The target is a tetratricopeptide repeat-containing protein from Pseudomonadota.

Target sequence: MQPPDKGDVQLLIQVGFLAAGRGDVAAALRIFEALAVLRPEQAFAFVGLGSALMNAGRAGEAVQRLQAVSLPPGAEADMLDSFKALALQLAGRHSESRSLLRQLVLRAGSVARSPGARLAARLLGEASDKPPIPAGAAPWRPAPRAVPFS

Starting minibinder: MKKIKKIAMRALIPVAIGLIKNLKDEESILAVMEFFMYLFSPINDDDDDDDVKELQKEFKKELKKQAKKILKK

A model of the two together, with the target as the first chain:
Amino acid sequence: MQPPDKGDVQLLIQVGFLAAGRGDVAAALRIFEALAVLRPEQAFAFVGLGSALMNAGRAGEAVQRLQAVSLPPGAEADMLDSFKALALQLAGRHSESRSLLRQLVLRAGSVARSPGARLAARLLGEASDKPPIPAGAAPWRPAPRAVPFS
Amino acid sequence: MKKIKKIAMRALIPVAIGLIKNLKDEESILAVMEFFMYLFSPINDDDDDDDVKELQKEFKKELKKQAKKILKK
């Protein structure tokens, strides 16, 4: 009954991606569904869930599961929406994918706003300058002291 | 959380490869690879862990190698 803390969530993420990487779709889905309940405001559970389904050739299901999710505006929503657009692309729904990607890029206003905005711009085929080099920070240090890219 | 970052990175490579194998253009493949680097970063706090930095570089290099193999076919 206790809600899991940050360490428990990270362990579940680890196990979920291990299952997805092994092709164990049933295990991956159970884990990422639990993570989606525990941290509904964070995109990683939905990214993991969608990845497991897409790797199993079930991109249409990935779209359905990701479309059911709504996150407040920000980097997490950008991450979710860009991945949703990727799932749409792999499901063969290219017009829907491009529409979502355009909306995301317009909403973000800048490729550097978030990783999701950057992914979206690149998936559109907008070679908007080149892979962004953060103005003073590496992409793997997004919050503590870097430029405000999300 | 070093073990989580290391294990997550190792698991992310086959997941990313599975996604990119169905992509047909290099730009989309590179975009997805880069996105997974960001996904790894927000999940883990890697502000001073040299092991994590080395793993991130190895991850990037390995994904680029695999992407080139896919594009050559």

All structures and effects of mutations described here are computed predictions, not measurements.

## Step 1: G18R/F35I

Binder G18 grazes target N55, while binder F35 rests against target V47, M79, F83 and L119. Should G18R/F35I be considered a gain-of-binding variant?

Result: No, it is predicted to lose binding, and the starting design remains the running best. The model cannot place the variant reliably. Arginine may crowd the interface, or isoleucine may underfill the hydrophobic pocket.

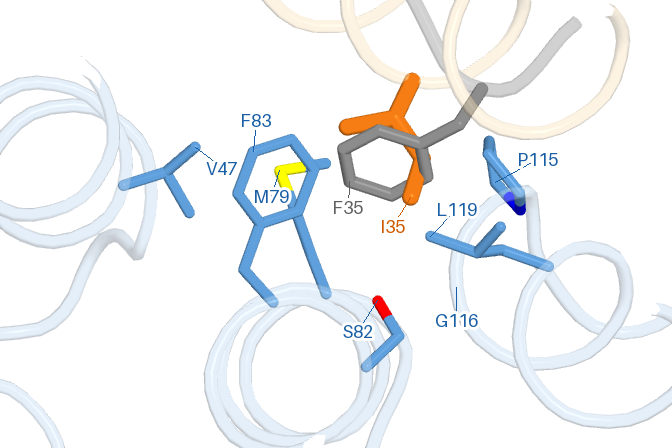
F35I near target V47, M79, F83 and L119, with the old side chain gray, the new one orange and target residues blue. Dashes in these pictures mark polar contacts in a single prediction; the discussion ignores those that don't recur across predictions.

## Step 2: R10E

Binder R10, in the first helix, has no consistent contact with the target. Is R10E worth making?

Result: Probably not; binding is predicted to fall, so the mutation is dropped. The binding geometry becomes uncertain, which the contacts do not explain.

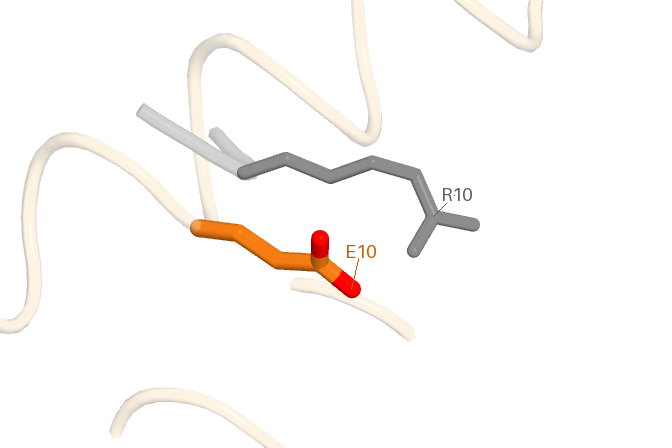
R10E, with no target residue close enough to draw.

## Step 3: V15Q/Y38H

Binder V15 touches target A20 and makes a backbone hydrogen bond with target N55. Binder Y38 lies against target P115 and R118. Is V15Q/Y38H bad news for binding?

Result: No, the prediction is neutral, and the running best stands. Q15 keeps the backbone bond and adds hydrogen bonds to target S51 and N55, while H38 only brushes target M79. Binder P14 and F36 also lose their packing. The polar gains may offset these losses.

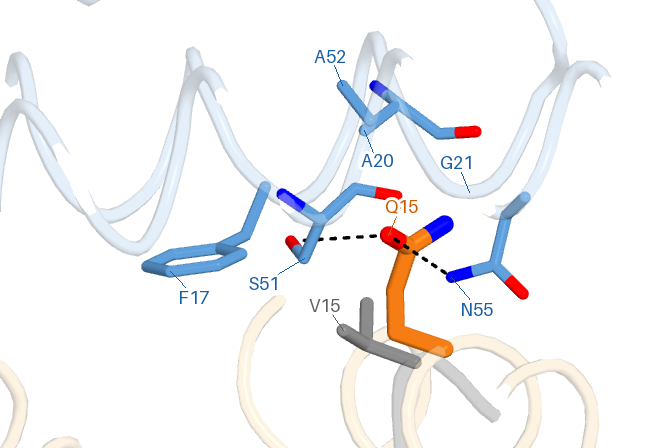
V15Q near target F17, A20, S51 and N55.

## Step 4: L19V/L23H

Binder L19 nestles against target S51, M54 and F83, with a backbone hydrogen bond to N55. Binder L23, in a loop, touches target L90. Suppose L19V/L23H were present: would this be a poorer binder?

Result: No, it is predicted to be about as good, and the pair is not kept. The binder shifts, bringing V19 to target L86, while H23 hydrogen-bonds to target Q89 and touches L123. New contacts seem to replace those lost.

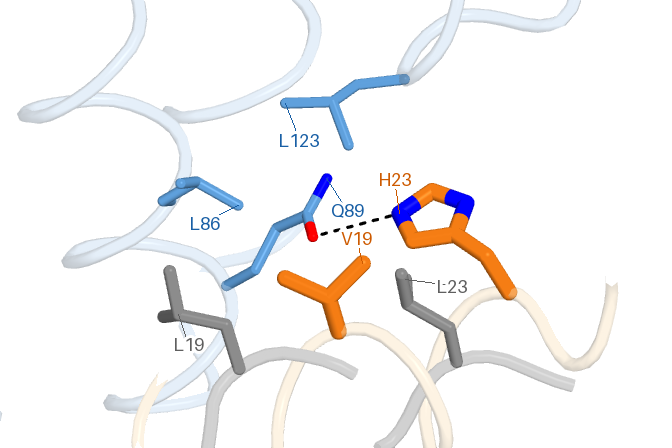
L19V/L23H near target L86, Q89 and L123, with the old binder overlaid on the new pose.

## Step 5: E27D/A31M

In the binder's second helix, E27 skims target R122 and A31 sits against it. Could you tell me whether E27D/A31M improves affinity?

Result: No, predicted affinity drops, and both mutations are discarded. No dependable pose emerges. Methionine may be too large for the gap, or aspartate too short to reach the arginine.

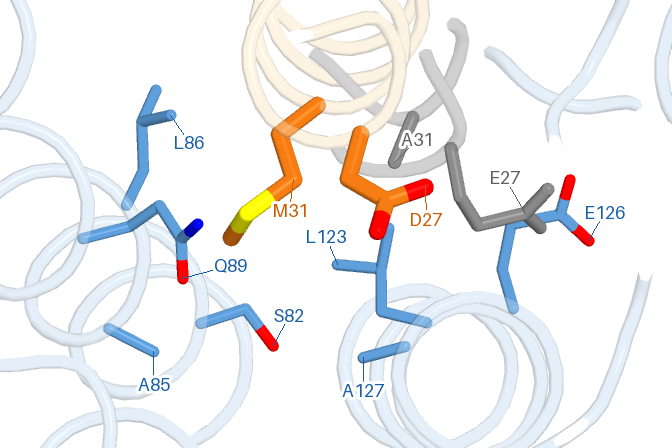
E27D/A31M near target L86, Q89, L123 and E126.

## Step 6: A31G/D46N

Binder A31 touches target R122, and the binder's loop residue D46 has no lasting target contact. Does A31G/D46N count as a gain-of-binding variant?

Result: Yes, it gains predicted binding and becomes the running best. G31 lightly touches target L119 and R122, and N46 still has no regular partner. The pose shifts, bringing binder E27 against target R122 while binder V32 and L39 lose some packing. Removing a methyl group may let the helix settle differently, but neither mutation is tested alone.

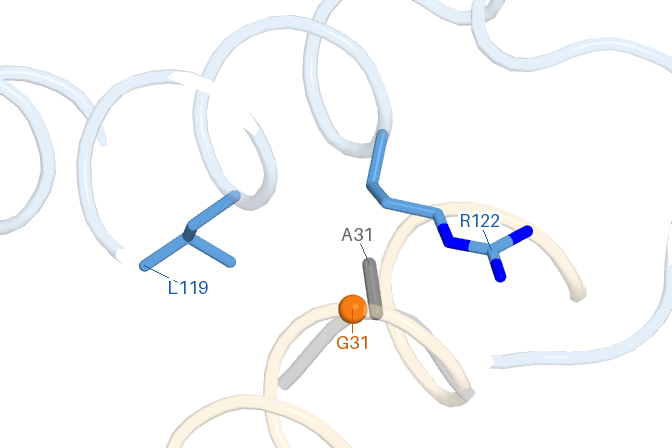
A31G beside target L119 and R122.

## Step 7: P14R/L19A

Binder P14 rests on target G21. Binder L19 now lies against target S51, M54, N55 and F83, keeping its backbone bond. Would P14R/L19A be worth it?

Result: Probably not; predicted binding falls sharply, and the pair is left behind. The complex is no longer modelled with confidence. Alanine may lose hydrophobic contact that valine could still make, and arginine may not fit against target G21.

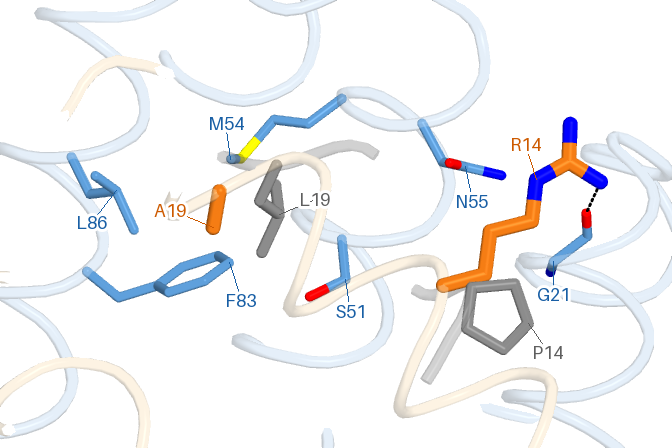
P14R/L19A near target G21, S51, M54, N55 and F83.

## Step 8: S28M/E34Q

Binder S28 has glancing contact with target Q89, R122 and L123. Binder E34 forms salt bridges with target R118 and R122. Does S28M/E34Q spell trouble for binding?

Result: Yes, predicted binding suffers badly, so the running best is unchanged. The binder's placement is uncertain. Glutamine lacks the charge needed for those salt bridges, a likely cost, though methionine's bulk could also contribute.

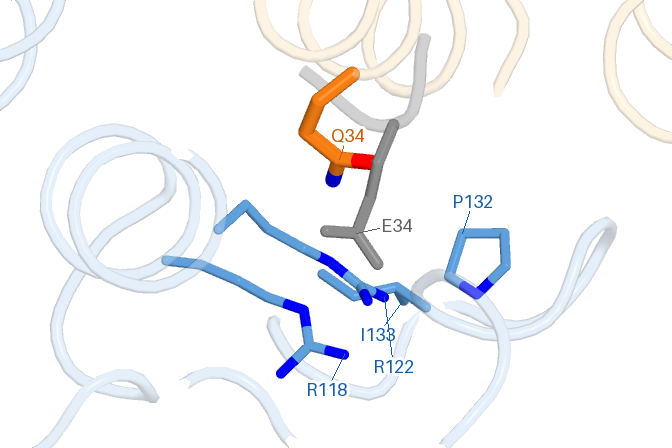
E34Q near target R118 and R122, with the variant overlaid on the earlier pose.

## Step 9: L19E

Binder L19 occupies the patch formed by target S51, M54, N55 and F83. With L19E, would this become a poorer binder?

Result: Yes, a much poorer one in the prediction, and the leucine stays. No reliable pose is found. This single mutation suggests that a charge is costly beside the nonpolar side chains of target M54 and F83.

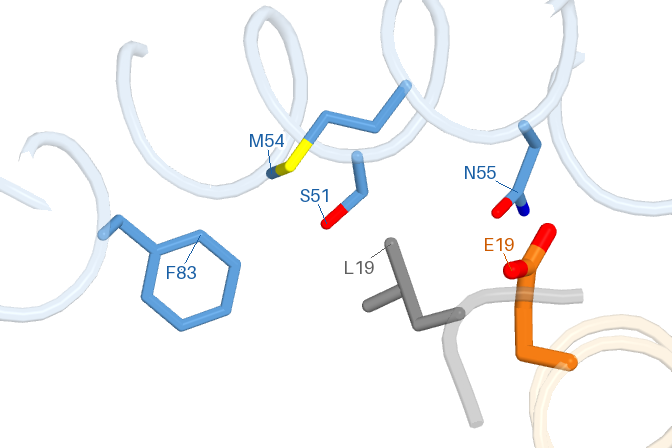
L19E near target S51, M54, N55 and F83, with the variant overlaid on the earlier pose.

## Step 10: F36Y/L39V

Binder F36 leans on target F83, and binder L39 lightly touches target F17 and V47. May I ask whether F36Y/L39V improves affinity?

Result: No, affinity is predicted to drop, and neither mutation is kept. Y36 touches target F17 and F83 and hydrogen-bonds to S51, while V39 only grazes target M79. The binder shifts and gains packing through V32 and F40, but its I7, L19 and E27 lose contacts. The new hydrogen bond apparently fails to make up for the rearrangement.

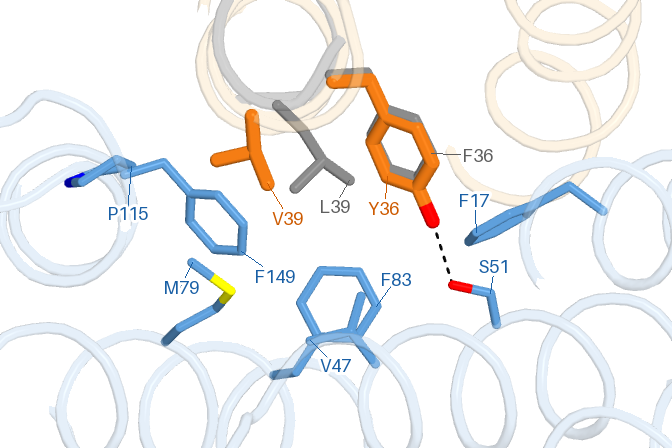
F36Y/L39V near target F17, V47, S51, M79 and F83.

## Step 11: I7E/V15L

Binder I7 touches target L18. Binder V15 sits against target A20, with its backbone bonded to N55. Should I7E/V15L be considered a gain-of-binding variant?

Result: Yes, the predicted gain is large, making this the running best. E7 forms a salt bridge with target R22, and L15 spreads across target F17, A20, G21, S51 and N55. The pose shifts, so binder K5, L39 and P42 engage target Q14, V47 and Q10 respectively, while binder L19 and F36 lose some packing. Leucine plausibly fills this site better than valine or the polar glutamine, though E7 may share the credit.

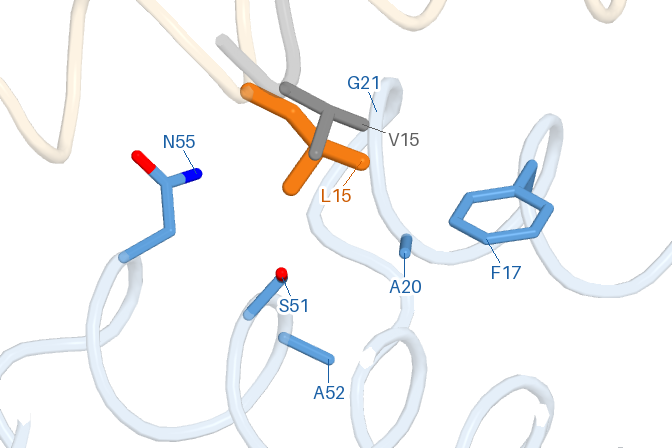
V15L near target F17, A20, G21, S51 and N55.

## Step 12: G18F

Binder G18 makes only slight contact with target N55. Is G18F worth trying?

Result: Probably not; a steep fall in binding is predicted, and glycine is retained. The model finds no convincing pose. There seems to be little room for a large side chain here, which also fits the arginine in step 1.

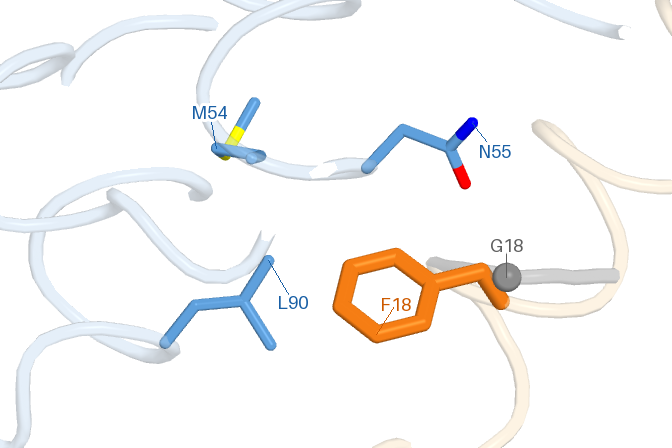
G18F near target M54, N55 and L90.

## Step 13: N22K

Binder N22, at the end of the first helix, just reaches target L90. Is N22K bad news for binding?

Result: No, good news: predicted binding rises, and this becomes the running best. K22 lies against target L90, probably using the hydrocarbon part of its longer side chain. Binder F36 regains target F83, and binder P42 meets target F44. The salt bridge from binder E7 to target R22 disappears, suggesting that it is dispensable.

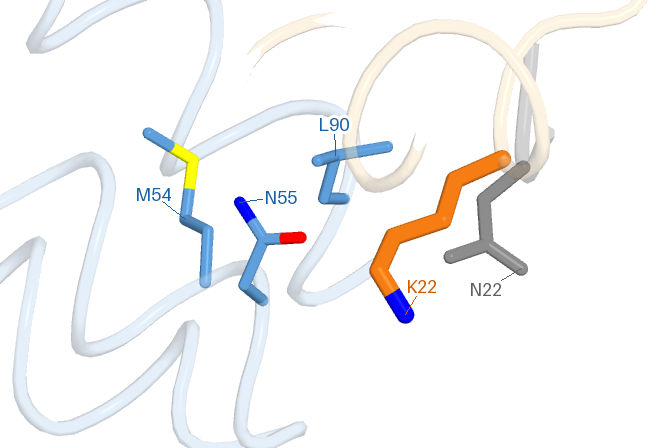
N22K near target M54, N55 and L90.

## Step 14: K5L/G18F

Binder K5 rests against target Q14, and binder G18 still skims target N55. Suppose K5L/G18F were present: would the binder be poorer?

Result: Yes, it is predicted to be far poorer, and the pair is dropped, with no trustworthy pose to inspect. G18F alone had a similar effect in step 12, so little can be inferred about K5L.

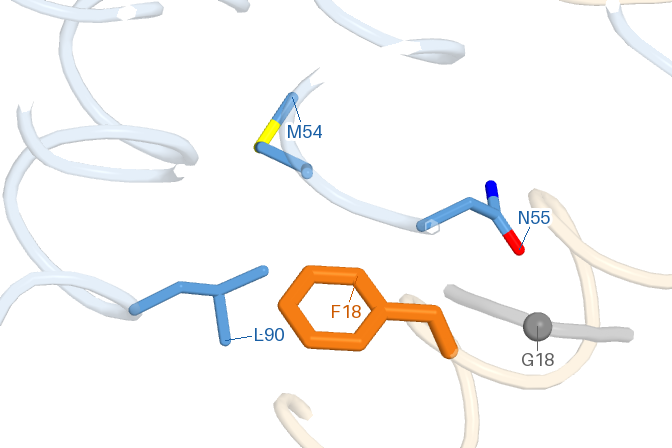
G18F near target M54, N55 and L90, with the variant overlaid on the earlier pose.

## Step 15: A11P/E34R

Binder A11 touches target L18, and binder E34 pairs with target R118 and R122. Could you say whether A11P/E34R improves affinity?

Result: No, predicted affinity drops steeply, and the running best stands. The binding geometry is unresolved. Proline may distort the first helix, and arginine would face like charges on the target. Either could explain the loss.

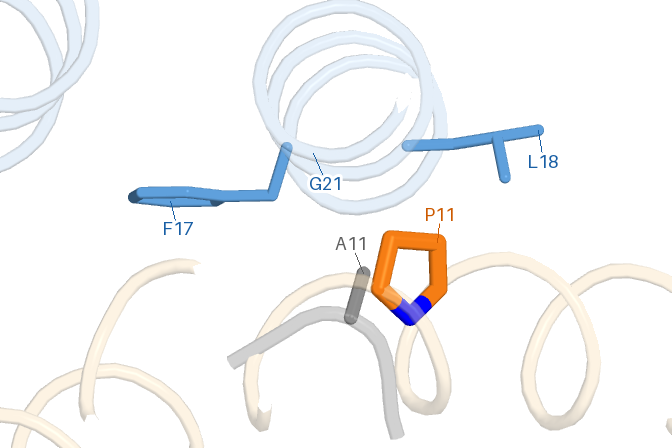
A11P near target F17, L18 and G21.

## Step 16: D47E

The binder's loop residue D47 has no persistent target contact. Is D47E a gain-of-binding variant?

Result: No, the predicted effect is neutral, and it is not kept. E47 also finds no steady partner, so the same charge on a longer side chain probably matters little. Binder P42 loses contact with target F44 at no evident cost.

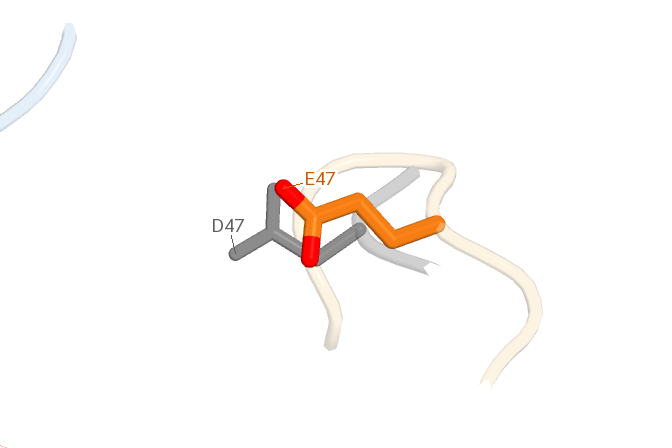
D47E, with no target residue near enough to show.

## What the target wants

The best design comes from step 13 and carries I7E/V15L/N22K/A31G/D46N. It has a confidently modelled interface and is predicted to bind far better than the start.

Final sequence: MKKIKKEAMRALIPLAIGLIKKLKDEESILGVMEFFMYLFSPINDNDDDDDVKELQKEFKKELKKQAKKILKK

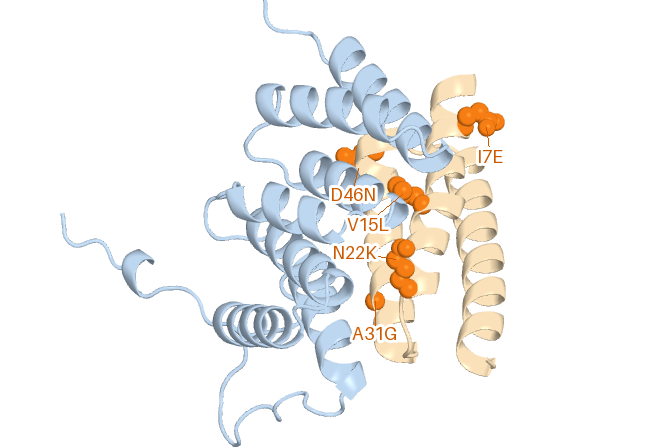
The final complex, with the target pale blue, the binder pale orange and the side chains that differ from the start as orange spheres.

On the binder's first helix, the predictions favor leucine at 15 against target F17, A20 and S51, with a backbone hydrogen bond to N55. They also favor a nonpolar residue at 19 beside target M54, glycine at 18, and lysine at 22 reaching target L90.

On the second helix, the modelled interface relies on binder F35 among target V47, M79, F83, P115 and L119, flanked by binder F36, Y38 and L39. Acidic binder residues E27 and E34 pair with target R122, and E34 also with R118, while a small residue appears to suit binder position 31. The backbone of binder P42 and I43 bonds to target Q10.

The clearest things to avoid in the binder, according to the predictions, are bulk at 18, negative charge at 19 and R10E, whose cost is unexplained. Removing the charge of E34, shrinking F35, enlarging residue 31 and putting proline at 11 also look unfavorable, although each is tested only alongside another mutation.